The target was a polyhydroxyalkanoic acid system protein from Cellvibrionaceae, or possibly one domain of it.

Target sequence: MKEVRVRRQHQLGQQACLEIADKITDGLINRIGGSKSVDGNTIHYKHISGSKGELVATDSALEINVKLGLLVRSLGKTIEQEINEACDKHLG

The site considered here comprised a loop running from Leu70 to Leu75, the helix that follows it, and neighboring patches around Ile32 and Ile48. The binder was a helical miniprotein of 87 residues.

Starting binder sequence: SDEILERLERLERRLGSVEVRDQLRRLRNILEAQALLARGEKPKPKPAKGEEAELRDSLEIMQNWSPAQKAEFRSFLLKFVEWAEQQ

All structures were computed, and every gain, loss or tie in binding was a prediction rather than a measurement. Each candidate was made by editing the baseline, meaning the best binder so far. The first baseline, the starting design, had no reliably modeled position on the target.

The first candidate, with tyrosine in place of Lys79 in the binder's fourth helix, appeared in the model to leave binding essentially unaffected. The tyrosine hydrogen-bonded to target Arg31 and Glu82 and rested against both, as well as Ile32. These plausible contacts brought no overall advantage, and lysine was retained.

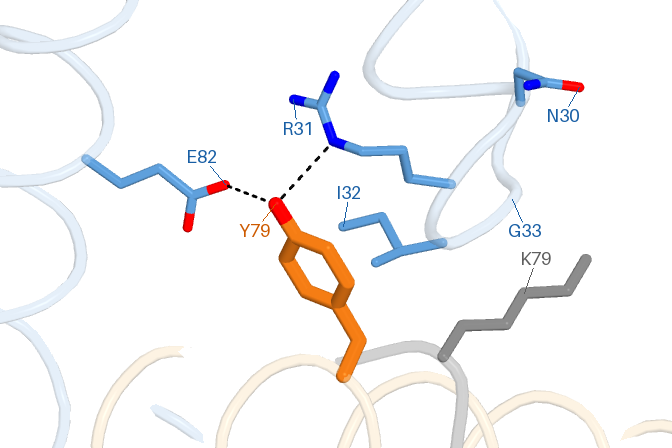
Tyrosine in place of Lys79 near target Arg31, Ile32 and Glu82, with the old side chain gray, the new one orange and target residues blue. In every panel, a dashed line is a polar contact in that particular model; the discussion ignores those that don't recur across predictions.

The binder with tryptophan in place of Glu19, in the second helix, was predicted to roughly match the baseline. The indole ring lay against target Lys77, but with no dependable pose for the glutamate, the two could not be compared in detail. The edit was set aside.

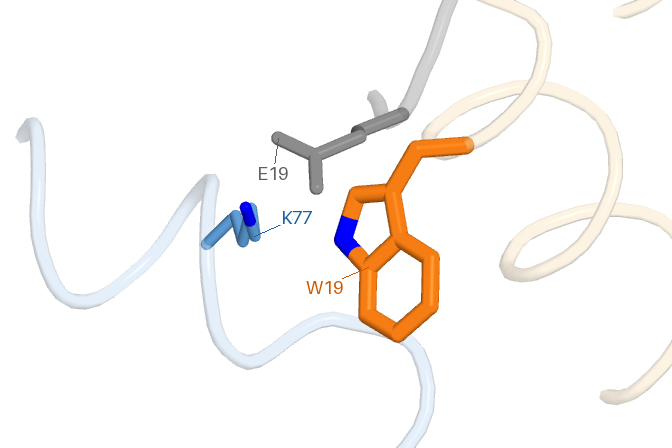
Tryptophan in place of Glu19, beside target Lys77.

Alanine in place of the neighboring Val20 was computed to be about neutral for binding. With either residue, the binder's placement remained uncertain, so no contacts could be assigned. Valine stayed.

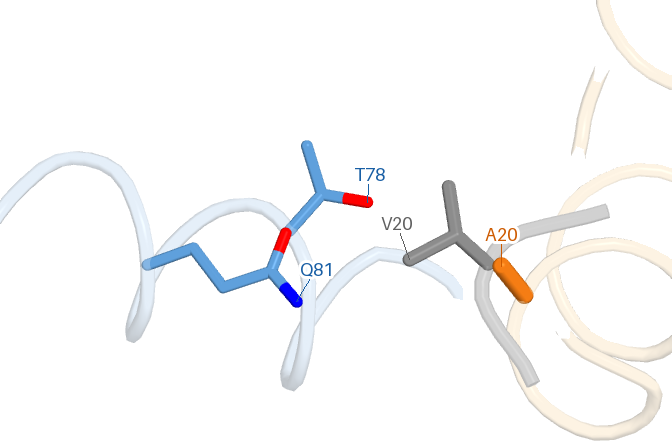
Alanine in place of Val20, with target Thr78 and Gln81.

Modeled next was alanine in place of Leu24, also in the second helix, and it appeared to enhance binding greatly. The binder now had a defined pose, although Ala24 itself made no consistent contact with the target. The effect was presumably indirect: removing leucine's bulk may have let the helices settle into an arrangement that fitted the site. This candidate became the baseline.

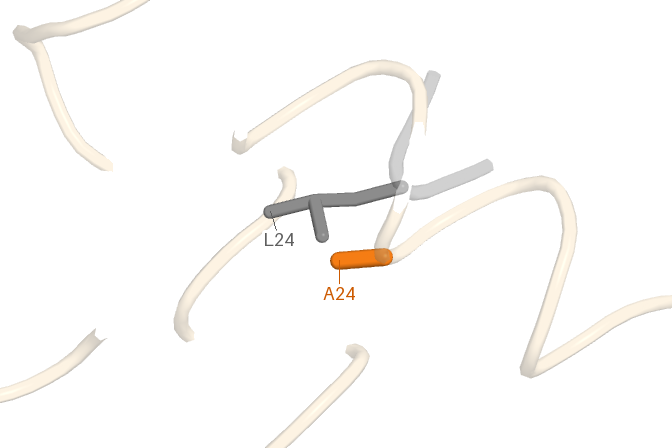
Alanine in place of Leu24, with the earlier binder superimposed on the new pose and no target residue close enough to draw.

The binder with arginine in place of Met62, in the third helix, was predicted to fall far short of the baseline. Methionine had grazed target Leu71, whereas arginine found no stable partner, and binder Gln23 lost its hydrogen bond to the backbone of target Arg73. A charge near the hydrophobic leucine may have unsettled the wider interface. Methionine was kept.

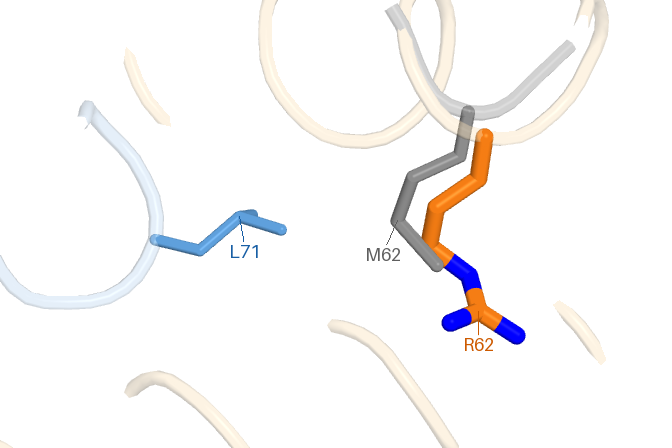
Arginine in place of Met62, near target Leu71.

Lysine in place of Arg26, in the second helix, was a predicted gain for binding. Both side chains are positively charged and both hydrogen-bonded to target Ser74, so the contacts did not explain the difference. Lys26 was carried forward.

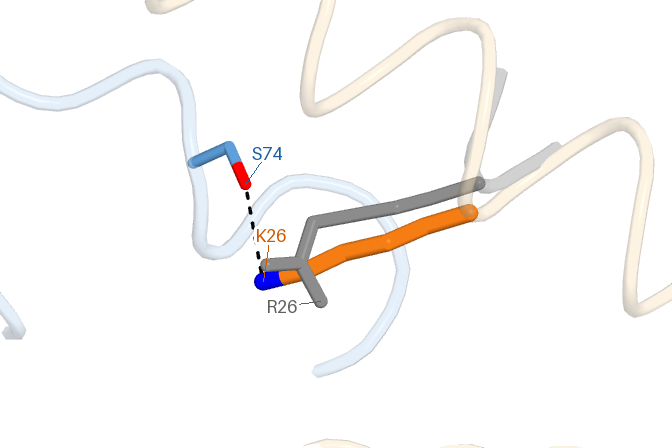
Lysine in place of Arg26, beside target Ser74.

The next candidate combined asparagine in place of Leu27, tryptophan in place of Glu54 and histidine in place of Phe76, in the second, third and fourth helices respectively, and it appeared in the model to impair binding severely. Where leucine had only brushed target Leu71, asparagine packed against it and hydrogen-bonded to its backbone. Tryptophan lay on target Leu70, as glutamate had. Histidine kept phenylalanine's contact with target His47 and added a hydrogen bond to it, but gave up target Val72, while binder Lys79 gained contact with target Gly33. The loss of nonpolar packing at position 76 may have mattered, though no edit could be blamed individually. All were discarded.

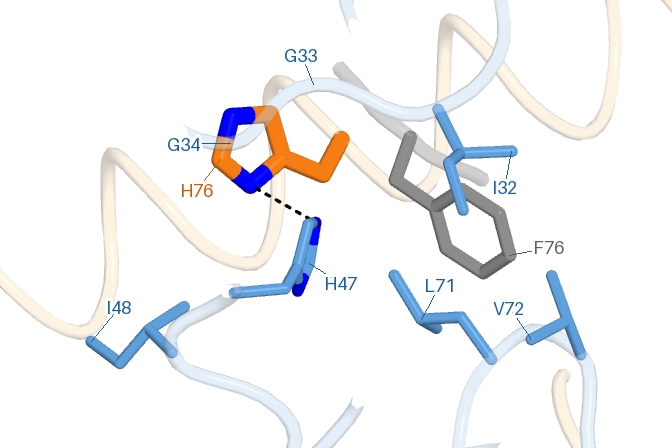
Histidine in place of Phe76, among target residues including Ile32, His47, Ile48 and Val72.

The binder with alanine in place of its own Glu82, in the fourth helix, was expected to bind about as well as the baseline. Neither side chain consistently reached the target, which probably explained the tolerance. The baseline stood.

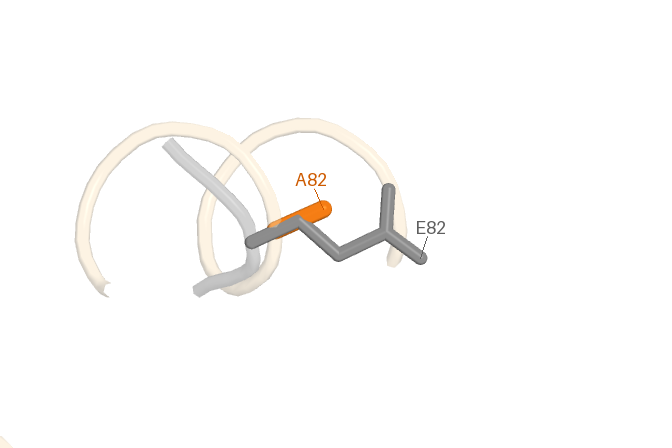
Alanine in place of binder Glu82, with no target residue close enough to draw.

Tyrosine in place of Lys26 was a computed loss for binding. The hydrogen bond to target Ser74 disappeared, and the ring only skimmed target Leu70 and Leu71. A new salt bridge between binder Glu54 and target Arg73 did not compensate. A flexible hydrogen-bond donor seemed to suit this position better than a rigid ring, and lysine remained.

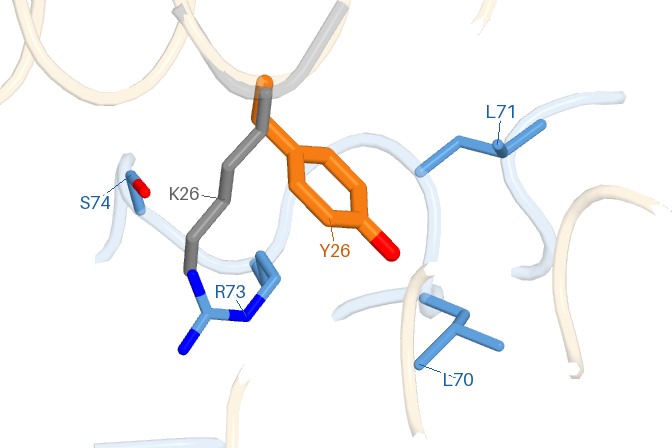
Tyrosine in place of Lys26, with target Leu70, Leu71, Arg73 and Ser74.

Aspartate in place of Glu19, lysine in place of Glu54 and histidine in place of Gln69 were modeled together and appeared to weaken binding sharply. Glu19 had lain along target Ser74, Leu75 and Lys77, hydrogen-bonding to Thr78 and to the backbone of both Lys77 and Thr78. Backbone NH groups near the start of a helix are good partners for a carboxylate, and aspartate, one carbon shorter, probably could not reach them, making only faint contact.

Lys54 also loosened the packing on target Leu70, whereas His69, in the fourth helix, preserved the contact with target Ile48. Binder Phe76 gained target Ile32, but Gln23 lost its bond to the target's Arg73 backbone. The individual effects could not be separated, and the candidate was dropped.

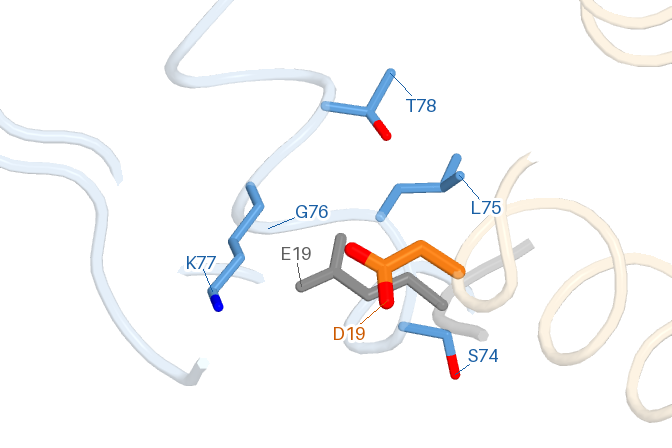
Aspartate in place of Glu19, beside the target stretch from Ser74 to Thr78.

The binder with valine in place of Phe76 was predicted to underperform the baseline by a wide margin. Valine still met target His47 but no longer reached Val72, and the bond from binder Gln23 to the target's Arg73 backbone again disappeared. This single edit suggested that hydrophobicity was insufficient without the size of the phenyl ring. Phenylalanine stayed.

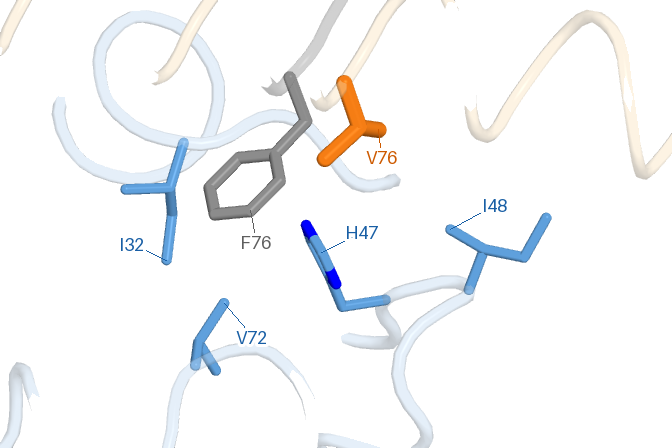
Valine in place of Phe76, with target Ile32, His47, Ile48 and Val72.

Tyrosine in place of Leu27, isoleucine in place of Leu37 and glutamine in place of Leu78 were together a predicted gain for binding. Tyrosine turned a glancing contact with target Leu71 into packing and a backbone hydrogen bond, and binder Phe76 extended its contacts to target Ile32. Positions 37 and 78, in the second and fourth helices, had no regular target contact before or after. Tyrosine offered the most visible explanation, but it was never tested alone, and asparagine had made similar contacts in a discarded candidate. All three edits entered the baseline.

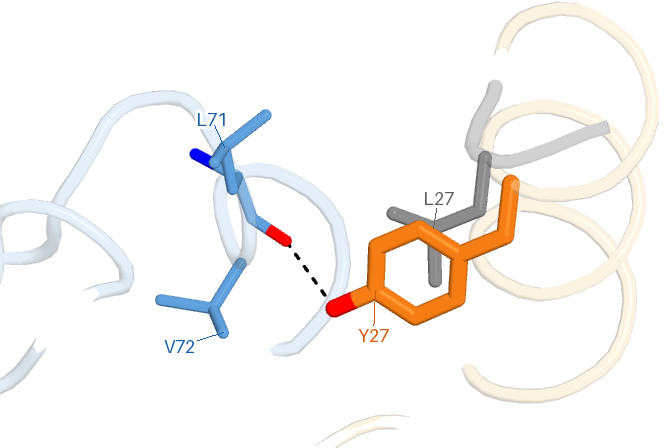
Tyrosine in place of Leu27, beside target Leu71 and Val72.

Glutamate in place of Gln69 was modeled next and appeared to leave binding much as it was. Both residues rested on target Ile48, suggesting that their shared shape mattered more than charge. Glutamine was retained.

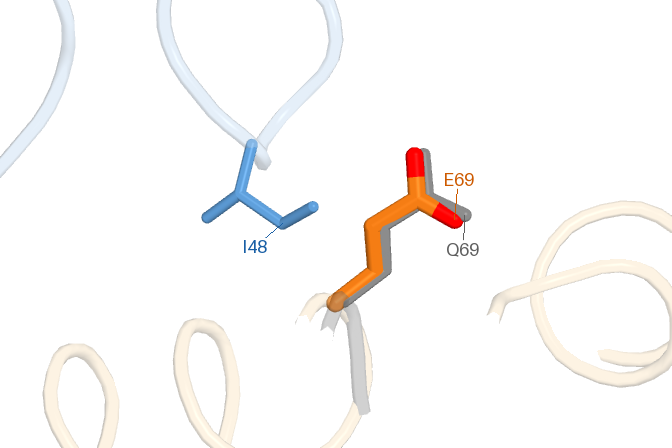
Glutamate in place of Gln69, beside target Ile48.

The binder with threonine in place of Glu19, isoleucine in place of Val20 and asparagine in place of Trp83 was predicted to bind far more weakly than the baseline. Threonine lost glutamate's hydrogen bonds and merely grazed target Ser74 and Leu75. Isoleucine kept valine's light contact with target Leu75 but not with Thr78. In the fourth helix, asparagine surrendered tryptophan's packing on target Thr78 and Glu82.

Binder Gln23 also lost target Val72 and its bond to the Arg73 backbone, although binder Ile61 gained target Leu70. Shortening the side chains at positions 19 and 83 probably removed support from the target helix, but their shares of the loss were unresolved. None of the edits was kept.

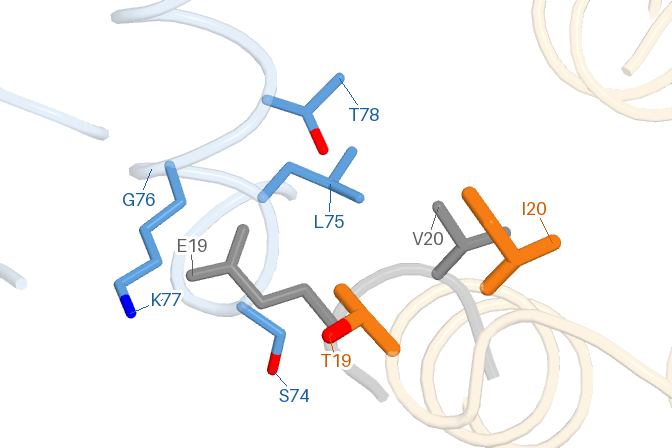
Threonine in place of Glu19 and isoleucine in place of Val20, beside target Ser74 through Thr78.

Glutamate in place of Gln23, tyrosine in place of Asp57 and arginine in place of Lys79 together made a large computed loss for binding. From the second helix, Gln23 had hydrogen-bonded to the backbone of target Leu71, Arg73 and Ser74. Glutamate kept its packing on target Val72, Ser74 and Leu75 and bonded to Ser74, but lost those backbone bonds, plausibly because a carboxylate cannot donate hydrogen bonds to carbonyls as an amide can.

Tyr57, in the third helix, lost aspartate's slight contact with target Leu70, while Arg79 lay on target Arg31 and Ile32 as lysine had. Binder Lys26 shifted from target Ser74 to the backbone of Leu70 and Leu71, and binder Phe73 left target Ile48. With the cause not isolated, the whole set was discarded.

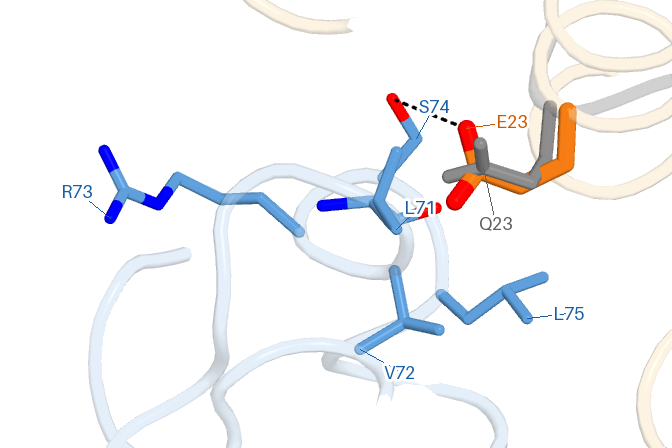
Glutamate in place of Gln23, against target Leu71 through Leu75.

Asparagine in place of Asp22, in the second helix, appeared in the model to have little effect on binding. Either side chain only brushed target Ser74, so the charge seemed dispensable. The baseline was unchanged.

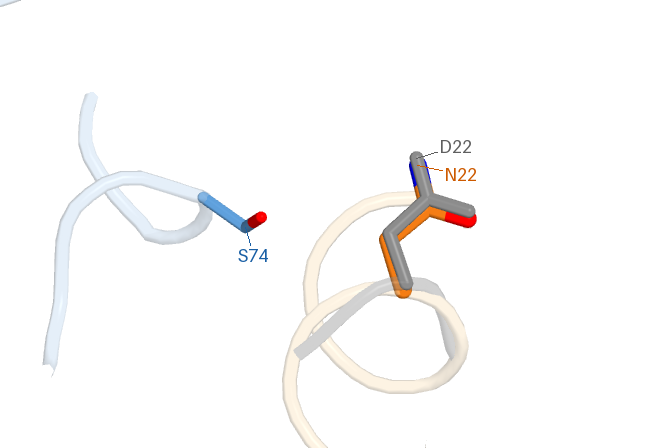
Asparagine in place of Asp22, near target Ser74.

The binder with alanine in place of Asp57 was predicted to be about level with the baseline. The marginal contact with target Leu70 persisted, implying that the carboxylate contributed little. Aspartate was left in place.

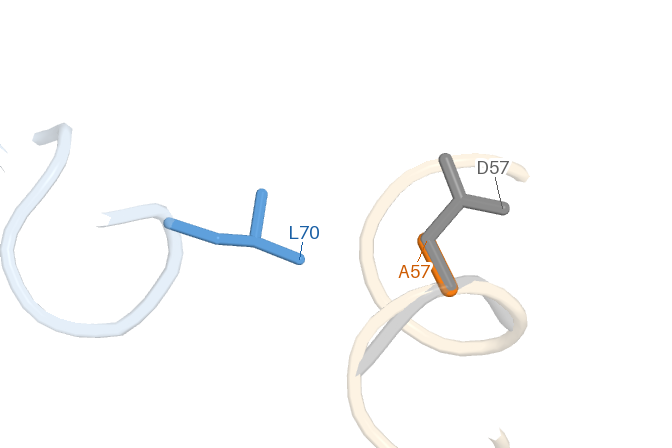
Alanine in place of Asp57, near target Leu70.

Arginine in place of Gln23 was a large predicted loss for binding. Arginine bonded to target Ser74 and the Leu71 backbone and packed on Leu75, but it lost the backbone bonds to Arg73 and Ser74 and the packing on Val72 and Ser74. Binder Lys26 also lost its bond to target Ser74. Considered alongside glutamate, this suggested that the loop required both glutamine's length and its neutral amide. Glutamine was kept.

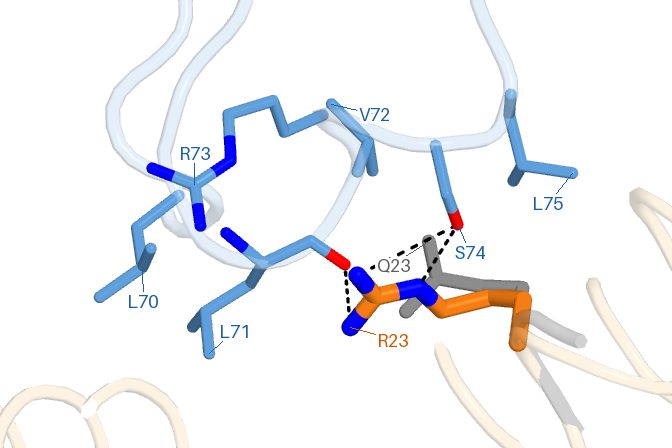
Arginine in place of Gln23, against target Leu70 through Leu75.

The best design overall therefore carried alanine in place of Leu24, lysine in place of Arg26, tyrosine in place of Leu27, isoleucine in place of Leu37 and glutamine in place of Leu78. It had a confidently modeled interface and was predicted to bind far better than the starting design.

Final binder sequence: SDEILERLERLERRLGSVEVRDQARKYRNILEAQALIARGEKPKPKPAKGEEAELRDSLEIMQNWSPAQKAEFRSFLQKFVEWAEQQ

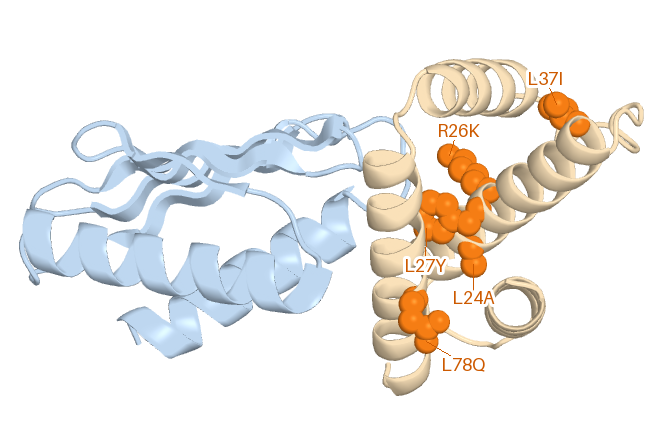
The final complex, with the target pale blue, the binder pale orange and side chains that differ from the start shown as orange spheres.

Against this target, the predictions favored a second helix that supplied precisely placed hydrogen bonds. Glutamine at position 23 engaged the backbone of the target loop, glutamate at 19 reached target Lys77 and Thr78, and lysine at 26 met target Ser74. Tyrosine at 27 fitted against target Leu71, with its credit shared among three edits. A small residue at 24 was strongly favored despite having no steady target contact.

The fourth helix mainly supplied packing, above all through a full-sized phenyl ring at 76 against target Ile32, His47 and Val72. Binder Trp83 covered target Thr78 and Glu82, and Lys79 lay on target Arg31 and Ile32. Binder Phe73 and the loop residue Trp65 met target Ile48 and Leu71, and Phe80 met target Leu75, although these aromatic residues were never edited. Binder positions 22, 57, 69 and 82 tolerated the single edits tried.

The predictions argued against arginine at 23 or 62, tyrosine at 26 and valine at 76. Less certainly, because the edits came in groups, they disfavored glutamate at 23, shorter side chains at 19 or 83, and histidine at 76. Every candidate that lost the hydrogen bond from binder Gln23 to the backbone of target Arg73 was predicted to bind far worse, making that the contact most worth protecting.